# Side-chain swaps in a nanobody against TnpV

The target was TnpV, a protein from Bacillota. Its site was mostly helical, mixing hydrophobic side chains with polar and charged ones.

Target sequence: MENWKKLQKMYEEKTLLNHLKEIQNQAVDFIKREKVKMMKAQGLTEKIMRENPEEYQGQMNNLMATVKKMAIKEYVEA

Starting nanobody: EVQLVESGGGLVQPGGSLTLSCAASGFTFPVTLMAWYRQAPGKKRELVAGIVLGGGTRYMDSVKGRFTISRDNAKNSVYLQMNSLRAEDTAVYYCATYIPRSPDTDPVWGQGTLVTVSS

A model of the two together, with the target as the first chain:
């Protein structure tokens, strides 16, 4: 009966996707938390954003590159 | 404007190889999960493979051992190396990414690239 093979494929697809989405959610949450912590530690404030947006963007870019590398190390395996 | 742009589709003989590419741009969040789907004529779109930020990969059994998904995080790009191609691999291939923690279960889709495996 073709229905059994169709159900197995649907379960396989759903299981794979749910696992990958969970890893995505954990990585995004980690990035958000570490971004806030590093902004606070580096004194990257709303005042700098308003008064010197180019410097703010440069510091933010460097910060996000660091946080992304940290997230890659933390979530290597799917 | 968020975009997924696929390329690399074409006509190939059975047993042949082809590499698909997908570039993601315009997203306001880190693109952490990317996937390839395919849709054969008269069939539902189906998952082929997925890859997460750290390089972890998962493959549907029908392509495991023949296809390899990889990514270049600096370019926000994902690739699908397809080897030992068969007629049943003929389909439009779609790149996809998922918005984190979205209540919508559908991914963001590219426009697709056609792969035809025929003698």
């Amino acid at each position: 009966m073709e229905n059994w093979k169709k159900l197995q494929k649907m379960y396989e697809e759903k299981t794979l996707l749910n696992h990958l989405k969970e890893i995505q959610n954990q990585a995004v949450d980690f990035i958000k938390r570490e971004k806030v912590k590093m902004m606070k530690a580096q004194g990257l404030t709303e005042k700098i954003m308003r008064e010197n947006p180019e410097e703010y963007q440069g510091q933010m870019n460097n910060l996000m590159a660091t946080v992304k590398k940290m997230a890659i190390k933390e979530y290597v395996e799917a | 404007e968020v975009q997924l742009v696929e390329s690399g589709g074409g006509l190939v003989q059975p047993g042949g190889s082809l590499t698909l590419s997908c570039a993601a741009s315009g997203f306001t969040f880190p693109v952490t999960l990317m996937a390839w789907y395919r849709q054969a004529p008269g069939k539902k779109r189906e998952l082929v493979a997925g890859i997460v930020l750290g390089g972890g990969t998962r493959y549907m059994d029908s392509v495991k051992g023949r296809f390899t998904i990889s990514r270049d995080n600096a370019k926000n790009s994902v690739y699908l190396q397809m080897n030992s191609l068969r007629a049943e691999d003929t389909a439009v291939y779609y790149c996809a990414t998922y918005i984190p923690r979205s209540p919508d279960t559908d991914p963001v889709w590219g426009q697709g690239t056609l792969v035809t495996v025929s003698s």

All structures and outcomes here were computed, and none was tested experimentally. Residues are numbered sequentially along each chain, not by an antibody scheme. Each swap was compared with the current lead, the best design up to that point.

## Trial 1: L33S

With L33S, predicted binding improved. In the binder's first binding loop, CDR1, Leu33 had rested against target Leu20, Lys21 and Gln24. Serine still touched Leu20 and added hydrogen bonds involving backbone atoms with Leu20 and Gln24, while binder Thr32 also engaged Gln24. A small polar residue probably let the loop settle closer. This variant became the current lead.

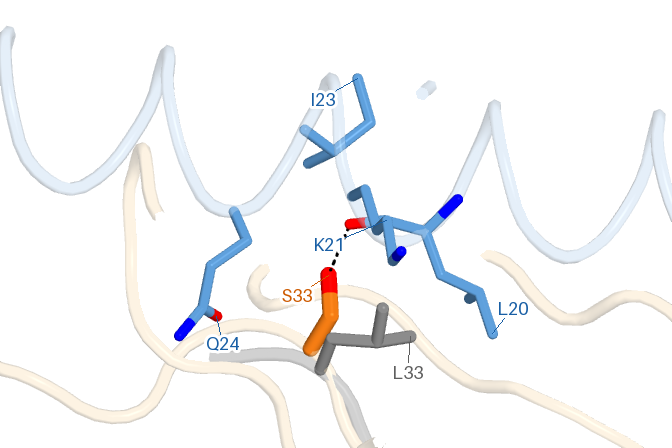
L33S, with the old side chain in gray, the new in orange, and target Leu20, Lys21, Ile23 and Gln24 in blue. The close-ups each come from a single predicted structure, whose polar contacts are dashed; the text follows the consensus of the predictions, so the two can differ.

## Trial 2: T97H

Predicted affinity for the T97H variant went down. Thr97 in CDR3 had grazed target Gln24, and histidine found no lasting partner. Binder Pro30 lost target Val28 and Ile31, suggesting that the larger ring disturbed CDR1.

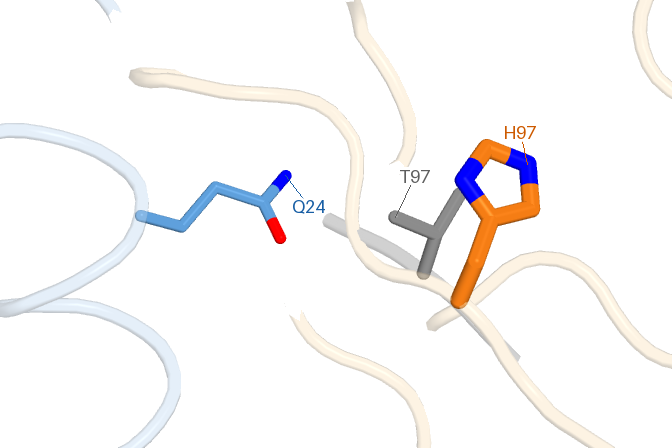
T97H beside target Gln24.

## Trial 3: R58L

On this prediction, R58L would make binding much weaker. Arg58 in CDR2 had lain against target Leu16 and hydrogen-bonded to His19. Leucine's side chain cannot make that bond, which may be partly why no reliable binding arrangement emerged.

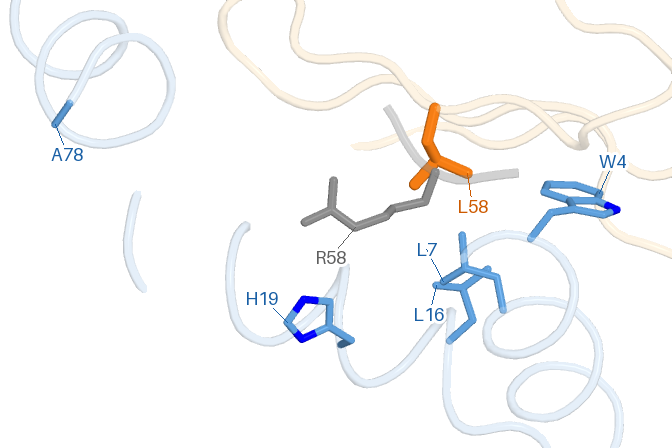
R58L with target Trp4, Leu7, Leu16, His19 and Ala78.

## Trial 4: V52T

The V52T swap improved modelled binding. Val52 in CDR2 had touched target Ile23 and Ala78, whereas threonine, similar in shape but more polar, kept only Ile23. The benefit may have come from shifts nearby: binder Leu53 gained target Ala27 and Tyr75, and binder Val31 reached target Lys68, although other CDR1 contacts were lost. The swap was kept alongside L33S.

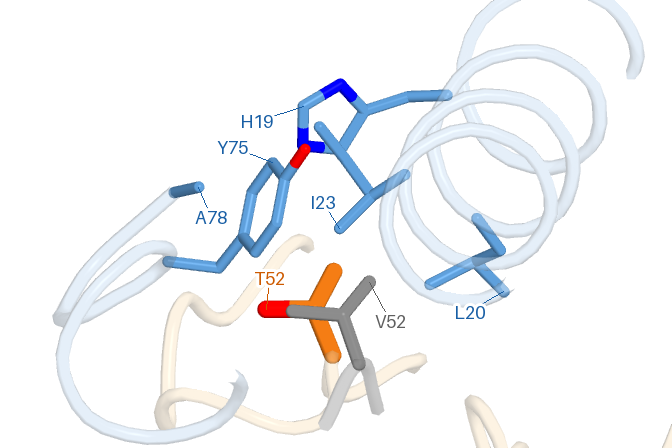
V52T among target His19, Leu20, Ile23, Tyr75 and Ala78.

## Trial 5: F29M

Predicted affinity for the F29M variant fell sharply. Phe29 in CDR1 had covered target Val28 and Ile31. With methionine the complex became uncertain, perhaps because a flexible chain could not replace a rigid ring on that hydrophobic patch.

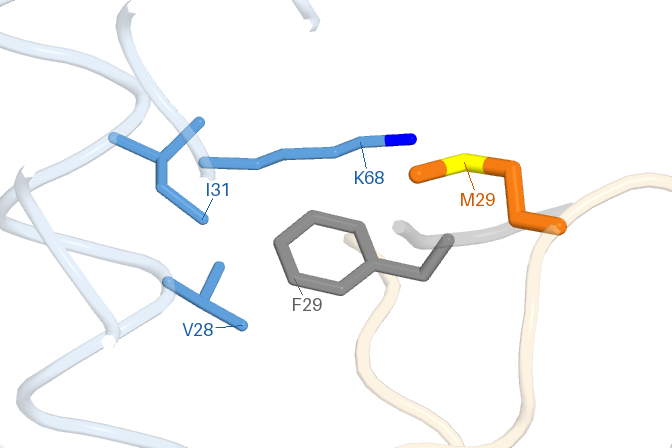
F29M near target Val28, Ile31 and Lys68.

## Trial 6: Y98T

As computed, Y98T would weaken binding greatly. Tyr98 in CDR3 had spanned target Leu17, Leu20 and Lys21, with a backbone hydrogen bond to Gln24. Threonine was probably too short to cover that surface, and the binder could not be placed reliably.

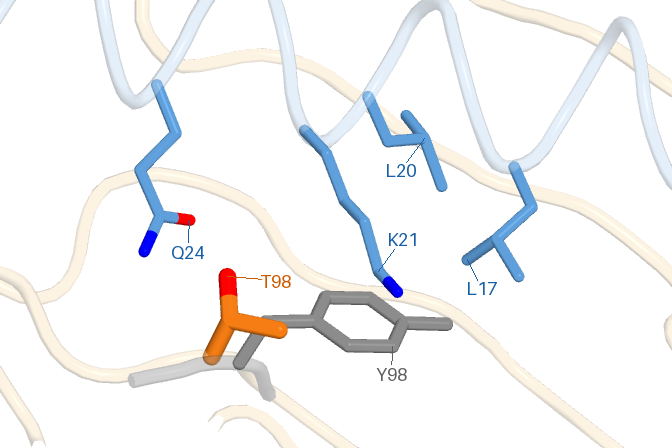
Y98T laid onto the earlier design's pose, with target Leu17, Leu20, Lys21 and Gln24.

## Trial 7: G55N

With G55N, predicted binding worsened severely. Gly55 in CDR2 had only brushed target Glu77, too little to explain why the variant lacked a well-defined complex. The loop may have needed glycine's backbone freedom.

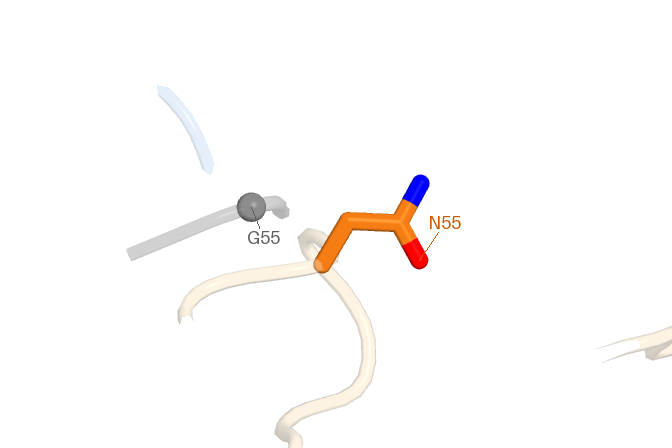
G55N, with no target residue close enough to draw.

## Trial 8: I51K

Computed affinity for the I51K variant dropped steeply. Ile51 in CDR2 had scarcely met target Leu20, yet lysine left the binder's placement unresolved. A charge here may have disrupted the nanobody's own packing.

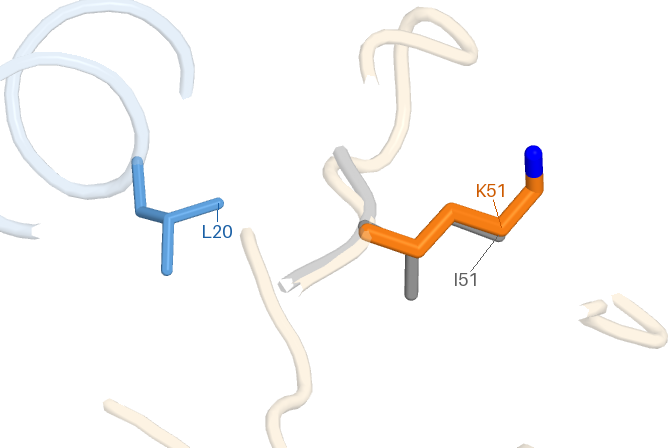
I51K overlaid on the earlier design's pose, beside target Leu20.

## Trial 9: L53M

On this prediction, L53M would make binding weaker. At this CDR2 position, both leucine and methionine touched target Ala27, Ala71, Ile72 and Tyr75, so the contacts did not explain the loss.

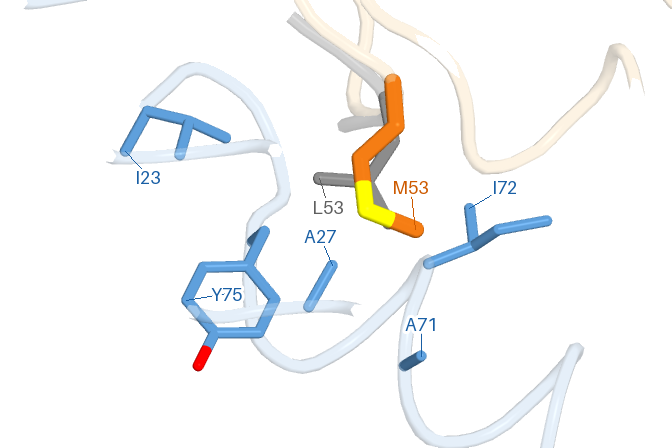
L53M among target Ile23, Ala27, Ala71, Ile72 and Tyr75.

## Trial 10: S33H

The S33H swap made modelled binding far worse. Binder Ser33 had hydrogen-bonded with target Leu20 and Gln24, while histidine gave no dependable complex. Since serine also outperformed leucine, space here was probably tight.

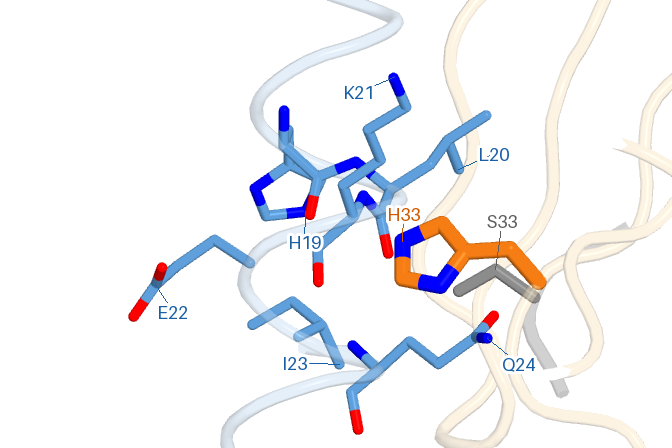
S33H laid onto the earlier design's pose, along target His19 through Gln24.

## Trial 11: P100M

Predicted affinity for the P100M variant went far down. Pro100 in CDR3 had sat against target Gln24 and Val28. Methionine left the interface uncertain, possibly because proline's ring had held the loop in shape.

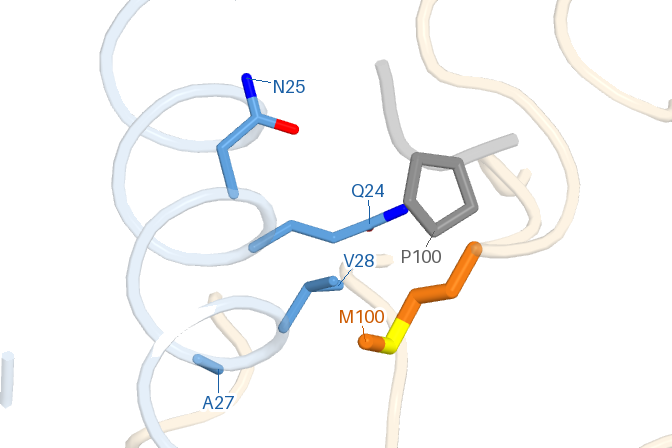
P100M overlaid on the earlier design's pose, with target Gln24, Asn25, Ala27 and Val28.

## Trial 12: M34L

As modelled, M34L would make binding much weaker. Met34 in CDR1 had made only glancing contact with target Leu20, which did not account for the lack of a convincing complex with leucine. Methionine may have supported the loop from within.

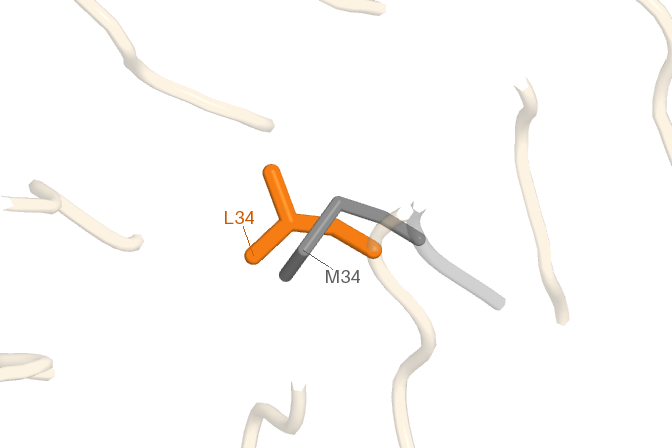
M34L, with no target residue near enough to show.

## Trial 13: R101G

With R101G, predicted binding worsened greatly. Arg101 in CDR3 had formed a salt bridge with target Asp29, plus packing and a backbone hydrogen bond with Asn25. Glycine removed the charge and probably loosened the loop, and no reliable placement was found.

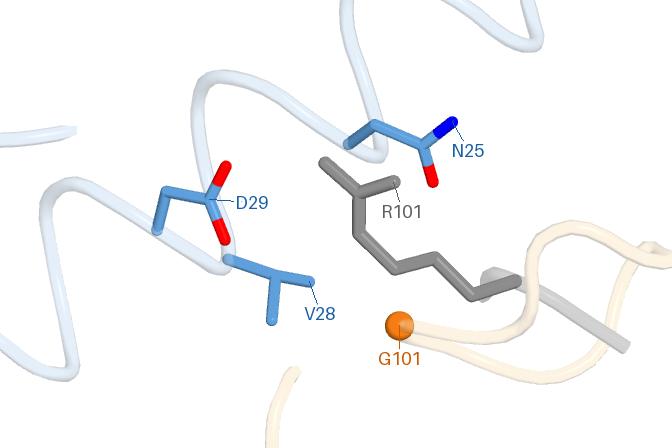
R101G near target Asn25, Val28 and Asp29.

## Trial 14: T32P

Expected affinity for the T32P variant fell sharply. Thr32 in CDR1 had leaned on target Gln24, and proline left the complex unresolved. Its constrained backbone, lacking an amide hydrogen, may have distorted the stretch carrying binder Ser33.

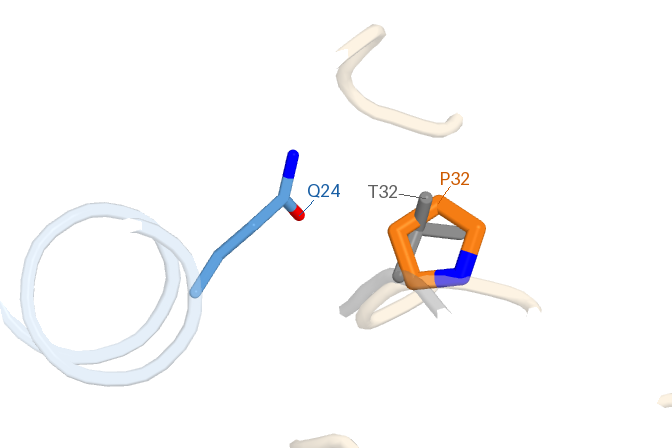
T32P laid onto the earlier design's pose, beside target Gln24.

## Trial 15: L53P

On this prediction, L53P would make binding far weaker. Binder Leu53 had occupied the patch formed by target Ala27, Ala71, Ile72 and Tyr75, but proline reached only Ile23. The backbone hydrogen bond between binder Gly54 and target Glu77 also disappeared, suggesting that both hydrophobic coverage and loop shape suffered.

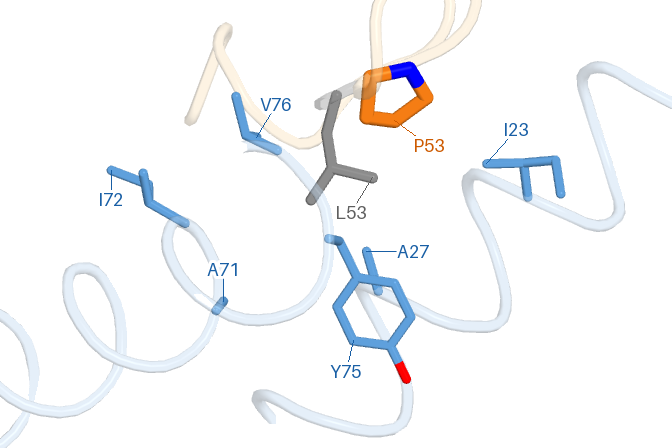
L53P with target Ile23, Ala27, Ala71, Ile72, Tyr75 and Val76.

## Trial 16: P30S

The P30S swap improved predicted binding. Pro30 in CDR1 had pressed against target Lys68. Serine only skimmed target Ile72, while binder Thr28 took up contact with Lys68. Removing the ring may have let the loop adjust. P30S joined L33S and V52T in the current lead.

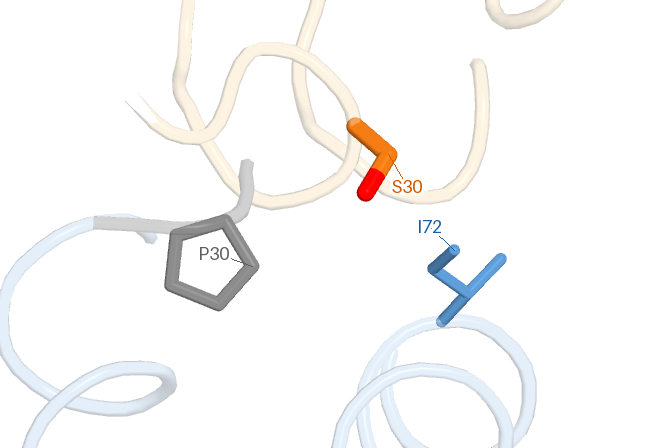
P30S near target Ile72, with the old binder laid onto the new pose.

## Trial 17: R58T

Predicted affinity for the R58T variant went down. Threonine kept binder Arg58's contact with target Leu16 but lost the packing and hydrogen bond with His19. Binder Ser33 also traded packing against target Leu20 for a hydrogen bond to Gln24. Together with R58L, this suggested that the position needed arginine's length and polar tip.

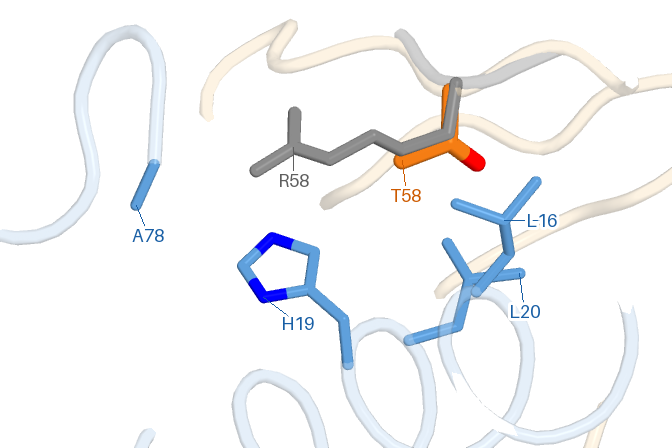
R58T with target Leu16, His19, Leu20 and Ala78.

## Trial 18: Y98W

As computed, Y98W would leave binding about the same. In the current lead, Tyr98 touched target Leu17 and Lys21. Tryptophan kept both and added Leu20 and a backbone hydrogen bond to Gln24, without clear benefit. Either large aromatic seemed adequate, and tyrosine stayed.

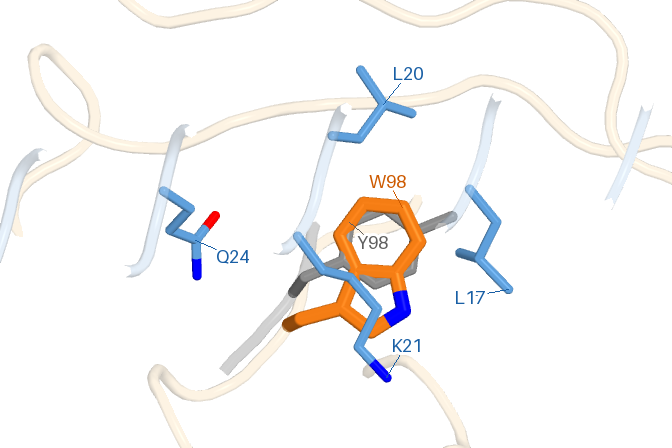
Y98W beside target Leu17, Leu20, Lys21 and Gln24.

## The final design

The best design carried L33S, V52T and P30S. Its predicted binding was far better than the starting nanobody's, and its interface was modelled with confidence.

Final sequence: EVQLVESGGGLVQPGGSLTLSCAASGFTFSVTSMAWYRQAPGKKRELVAGITLGGGTRYMDSVKGRFTISRDNAKNSVYLQMNSLRAEDTAVYYCATYIPRSPDTDPVWGQGTLVTVSS

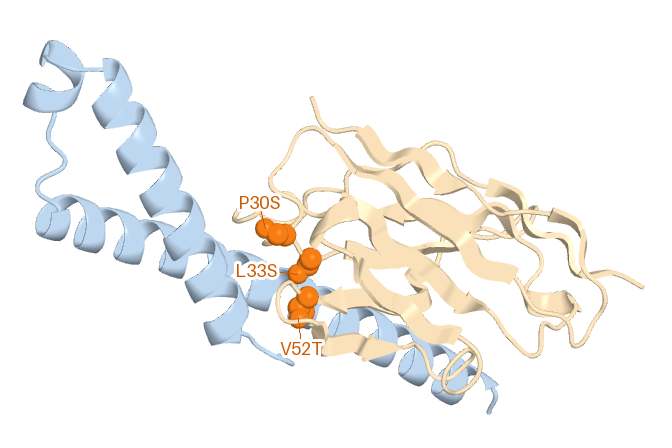
The final complex, with the target pale blue, the binder pale orange and the side chains changed by L33S, V52T and P30S as orange spheres.

## What this target wants from a binder

The predictions favored a small hydrogen-bonding residue at binder position 33, against target Leu20 and Gln24, and a large aromatic at binder position 98, over target Leu17 and Lys21. In CDR2, they preferred threonine at 52 and leucine at 53, the latter covering the target's hydrophobic patch around Ile72 and Tyr75. Arginine suited binder positions 58 and 101, reaching target His19 and Asp29 respectively. Framework residues Glu46, Leu47, Met60 and Asp61 met the target between Lys9 and Leu17, but were never varied.

Loop shape appeared to matter too. In the binder, the predictions favored serine at 30 and keeping Phe29, Met34, Ile51, Gly55, Thr97 and Pro100, although several of these hardly met the target. They argued against bulk at 33, proline at 32 or 53, and shorter side chains at 58, 98 or 101.